Reshaping a nanobody against a bacterial acyl carrier protein

Target, acyl carrier protein: MTNLTRDDVLQTVRRLIVEVVGDDLDMTGPIELATSFGRDLELESIEFVALAEKLQQHYGDAVDFTAWLADKDLDEIIALTVGDLVEYIAACRS

Starting nanobody: EVQLVESGGGLVQAGDSLRLSCTASGRISSSYPMAWFRQAPGKEREFVSVILAALGITDYADSVRGRFSISADSAKNTVYLQMNSLKPEDTAVYYCAVTSRGIFYLTRRRGVYDHWGQGTQVTVSS

The nanobody sits against a largely hydrophobic, helical face. Its CDR1 meets target Ser45, Ile46 and Val49, CDR2 extends from Val49 toward Leu69, Leu74 and Ile77, and Phe104 in CDR3 rests on target Phe48, Ile77 and Ile78. Numbering runs sequentially along each chain, without an antibody scheme.

All structures and binding outcomes here are computer predictions, not measurements. Every swap is in the nanobody, and each mutant is built from and compared with the incumbent, the best design so far.

1. Problem: Do S31A and L106D affect binding? Solution: They seem to: predicted binding improves greatly, making this the incumbent. Ala31 keeps serine's contacts with target Ile46 and Val49, a greasy surface that plausibly suits alanine. Asp106 reaches target Ile78, whereas leucine had no steady partner. Elsewhere in CDR3, the Ile103 backbone hydrogen-bonds to target Ser45 and Arg108 meets target Leu74. Neither swap can be credited alone.

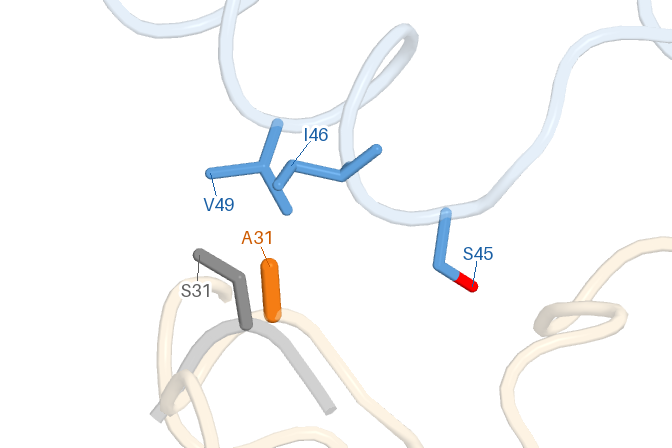
S31A beside target Ser45, Ile46 and Val49, with the old side chain gray, the new one orange and target residues blue. The close-ups each come from a single predicted structure, whose polar contacts are dashed; the text follows the consensus of the predictions, so the two can differ.

2. Problem: Should we expect L55R and D106S to boost binding? Solution: No, expect a steep decline. Leu55 in CDR2 lay against target Phe48, Val49 and Leu69, an awkward place for a charge, and Asp106 touched Ile78. The mutant cannot be placed reliably, so its contacts are unknown.

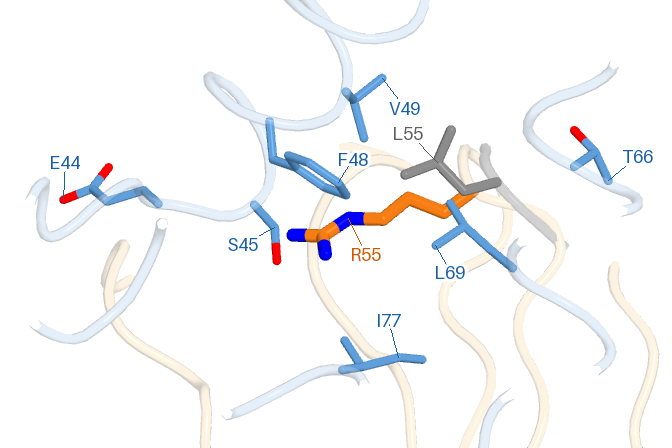
L55R, overlaid on the earlier design's pose, near target Phe48, Val49 and Leu69.

3. Problem: What do I103L and T107P do to binding? Solution: They are predicted to strengthen it, and both carry forward. Leu103 keeps target Ile77 and adds Phe48, though the backbone bond to Ser45 drops out. Pro107 settles onto target Leu74, which threonine only grazed. Better hydrophobic coverage by CDR3 is a plausible cause.

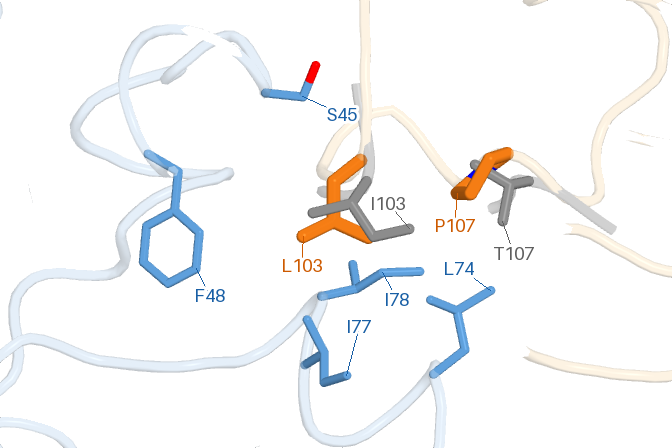
I103L and T107P near target Phe48, Leu74 and Ile77.

4. Problem: Is predicted binding lower or higher after G56S and F104L? Solution: Lower. Position 56 only skims target Thr66 either way. Phe104 spanned target Phe37, Gly38, Leu43, Phe48 and Ile78, while leucine gains Ile77 but loses Leu43 and Ile78. The smaller side chain may underfill this pocket.

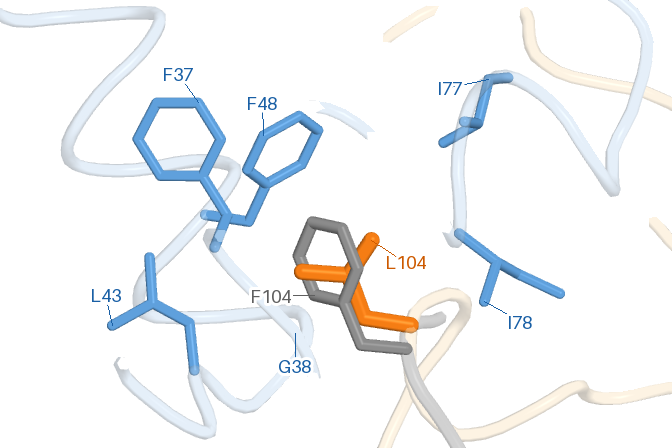
F104L among target Phe37, Leu43, Phe48 and Ile78.

5. Problem: Would one anticipate a drop in predicted binding with I28T, T58I and Y105D? Solution: No, better binding is predicted, and this mutant becomes the incumbent. None of the new residues holds a steady target contact, and Tyr105 had only brushed target Glu42 and Leu43. Any effect is probably indirect: Arg101 now meets target Glu44, and a backbone bond to Ser45 passes from binder Ala31 to Leu103.

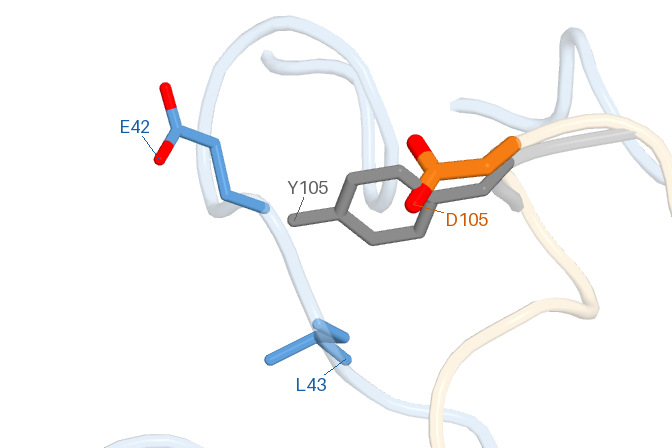
Y105D near target Glu42 and Leu43.

6. Problem: By your best estimate, do R101P and P107V strengthen, weaken or preserve predicted binding? Solution: They weaken it, by this estimate. Val107 still touches target Leu74. Pro101 trades arginine's contact with the acidic target Glu44 for a backbone bond to Ser45, and Leu103 loses its own bond there. Moving proline within CDR3 may reshape the loop unfavorably.

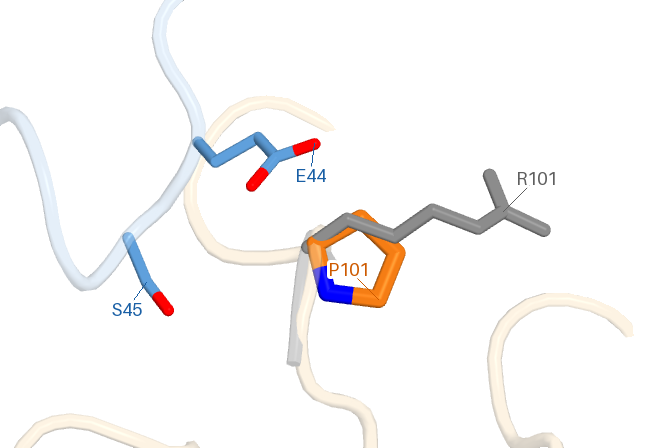
R101P beside target Glu44 and Ser45.

7. Problem: Do P33A, L103I and D106L affect binding? Solution: They seem to: predicted binding weakens sharply. Ala33 hardly reaches target Ser45, where proline rested. Ile103 exchanges target Phe48 and Ile77 for Leu74, and Leu106 loses Ile78. Isoleucine branches nearer the backbone than leucine, which may hinder its reach toward Phe48.

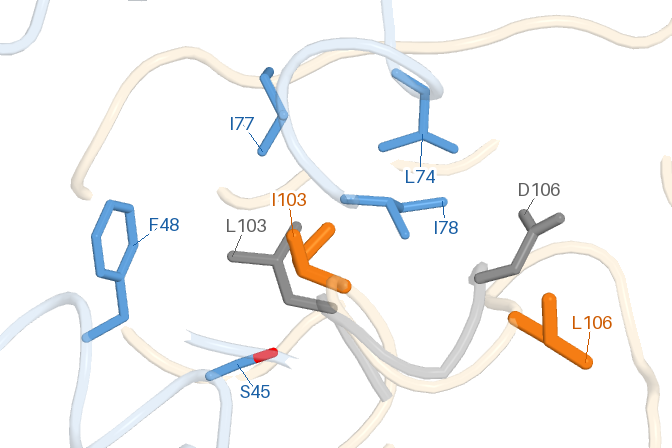
L103I and D106L near target Phe48, Leu74, Ile77 and Ile78.

8. Problem: Should we expect D59T and P107Q to boost binding? Solution: No, expect a large drop. Thr59 in CDR2 retains aspartate's contact with target Leu74, but Gln107 loses proline's. A flexible, polar side chain may be a poor replacement for a compact ring on this hydrophobic spot.

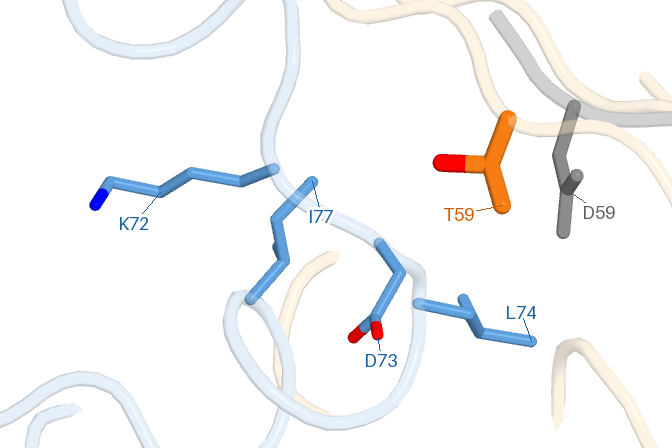
D59T near target Lys72, Asp73, Leu74 and Ile77.

9. Problem: What do A54L and R108H do to binding? Solution: They are predicted to weaken it greatly. Leu54 touches target Val49, as alanine did. His108 stays on target Leu74 but loses arginine's salt bridge to Asp75, and binder Asp106 now lies near that same acid. Replacing attraction with repulsion could explain the fall.

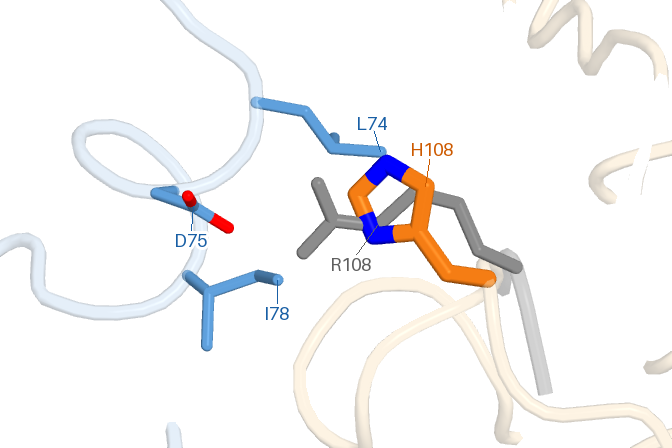
R108H beside target Leu74, Asp75 and Ile78.

10. Problem: Is predicted binding lower or higher after S100N and G102L? Solution: Lower. Asn100, like serine, stays marginal to the interface. Leu102 loses glycine's backbone bond to target Ser45, while Leu103 loses its bond too and Arg101 leaves target Glu44. This stretch of CDR3 may depend on glycine's small size and backbone freedom.

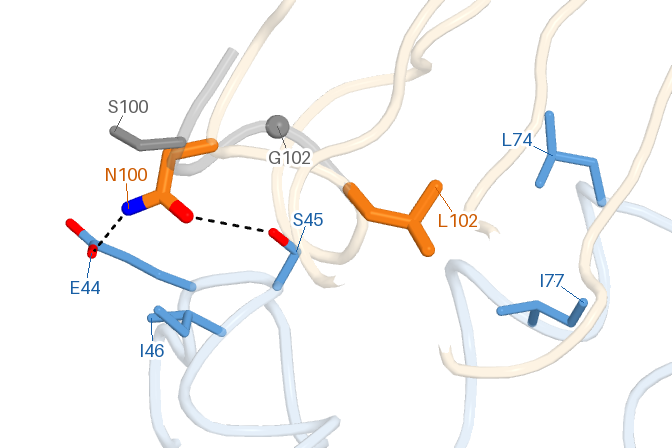
G102L and S100N near target Glu44, Ser45 and Ile46.

11. Problem: Would one anticipate a drop in predicted binding with A54T, R101T and F104L? Solution: Yes, much weaker binding is predicted. Thr54 keeps target Val49, and Thr101 keeps Glu44 but offers it no positive charge. Leu104 again misses target Leu43 and Ile78, and Leu103 loses Ile77. The repeat supports a preference for phenylalanine without isolating it.

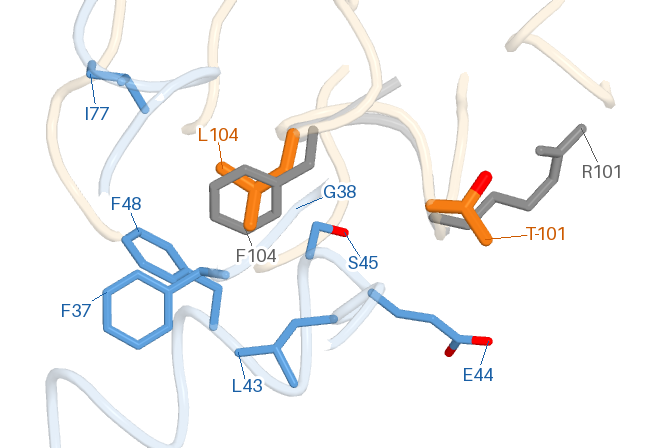
F104L and R101T near target Phe37, Leu43, Glu44 and Phe48.

12. Problem: By your best estimate, do L52W and R101M strengthen, weaken or preserve predicted binding? Solution: They weaken it greatly, by this estimate. Trp52 presses on target Ser45, Phe48 and Val49, where leucine made little contact. However, Met101 only grazes target Glu44, Leu103 loses Ser45, and Tyr32 loses Ile46. The bulky ring may displace neighboring loops, or the lost charge may matter.

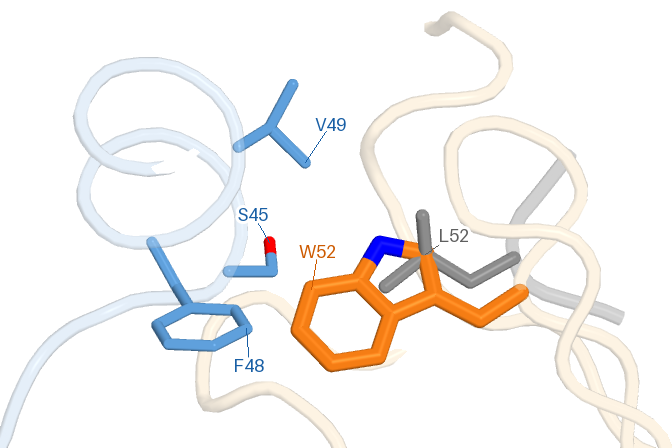
L52W beside target Ser45, Phe48 and Val49.

13. Problem: Do A31H, P33L and L103I affect binding? Solution: They seem to: predicted binding weakens. His31 gains a hydrogen bond to target Glu53 but gives up Ile46. Leu33 largely withdraws from target Ser45, and Ile103 again misses Phe48. The new polar contact apparently cannot offset the lost packing.

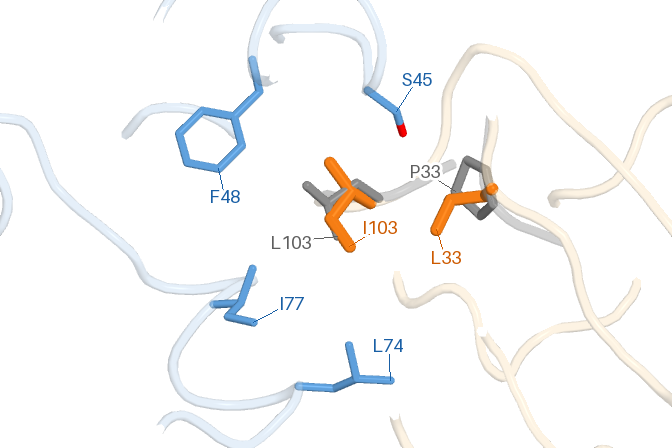
L103I and P33L near target Ser45, Phe48 and Ile77.

14. Problem: Should we expect L55F and L103Q to boost binding? Solution: No, expect a sharp decline. Phe55 keeps target Phe48 and Val49 but loses Leu69. Gln103 adds a hydrogen bond to target Ser45 but leaves Phe48, and Arg101 slips off Glu44. Leucine's shape and nonpolar character may suit both sites better.

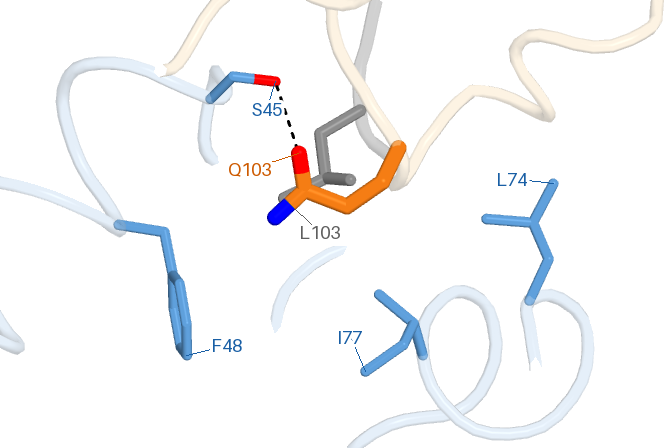
L103Q near target Ser45, Phe48 and Ile77.

15. Problem: What do T28I, L103I and D106L do to binding? Solution: They are predicted to weaken it. Position 28 in CDR1 has no steady partner before or after. As in mutant 7, Ile103 leaves target Phe48 and Ile77 for Leu74, and Leu106 loses Ile78. The shared pair is the likely cause, though its members' effects cannot be separated.

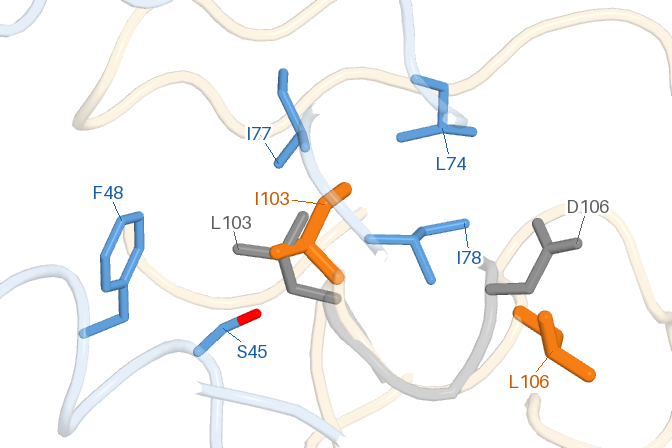
L103I and D106L beside target Phe48, Leu74, Ile77 and Ile78.

16. Problem: Is predicted binding lower or higher after D59H and S100G? Solution: Neither; it is essentially the same, and the incumbent stays. His59 touches target Leu74 as aspartate did. Gly100 forms a backbone bond to target Ser45, which serine only skimmed. Both sites may be tolerant, or the effects may cancel.

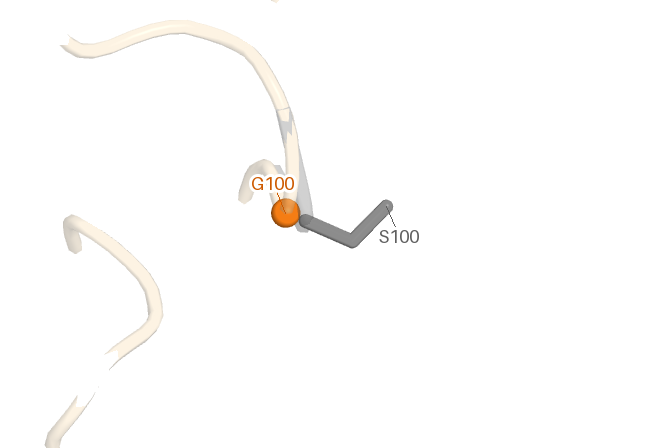
S100G, with no target residue close enough to be drawn.

The best design is mutant 5, carrying I28T, S31A, T58I, I103L, Y105D, L106D and T107P. Its interface is modelled with confidence, and it is predicted to bind far better than the start.

Final nanobody: EVQLVESGGGLVQAGDSLRLSCTASGRTSSAYPMAWFRQAPGKEREFVSVILAALGIIDYADSVRGRFSISADSAKNTVYLQMNSLKPEDTAVYYCAVTSRGLFDDPRRRGVYDHWGQGTQVTVSS

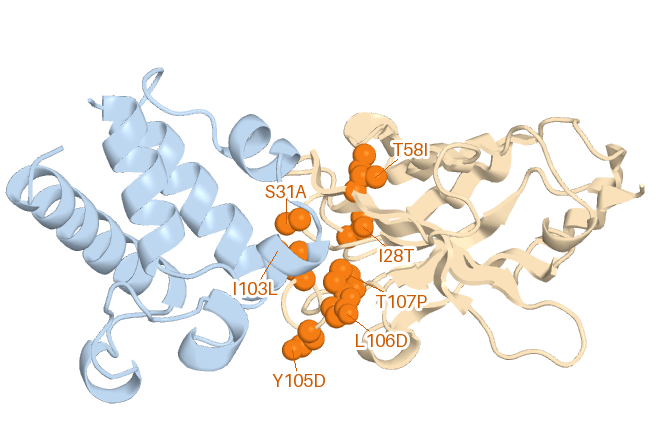
The whole final complex, with the target pale blue, the binder pale orange and side chains that differ from the start as orange spheres.

Because the swaps came in groups, preferences at individual positions are inferences. The predictions favor close hydrophobic coverage of this target: an aromatic Phe104 in the pocket lined by target Phe37, Leu43, Phe48 and Ile78, Leu103 across Phe48 and Ile77, Leu55 against Phe48, Val49 and Leu69, and Pro107 on Leu74. Compact binder residues Ala31, Pro33 and Ala54 suit the helix bearing target Ser45, Ile46 and Val49.

Around that core, they favor Gly102 and Leu103 bonding through their backbones to target Ser45, Arg101 beside Glu44, Arg108 paired with Asp75, and Asp106 at Ile78. They disfavor charged or polar replacements for the core leucines, isoleucine at binder position 103, a smaller side chain at 104, extra bulk at 52 or 102, and removal of either arginine facing the target's acids.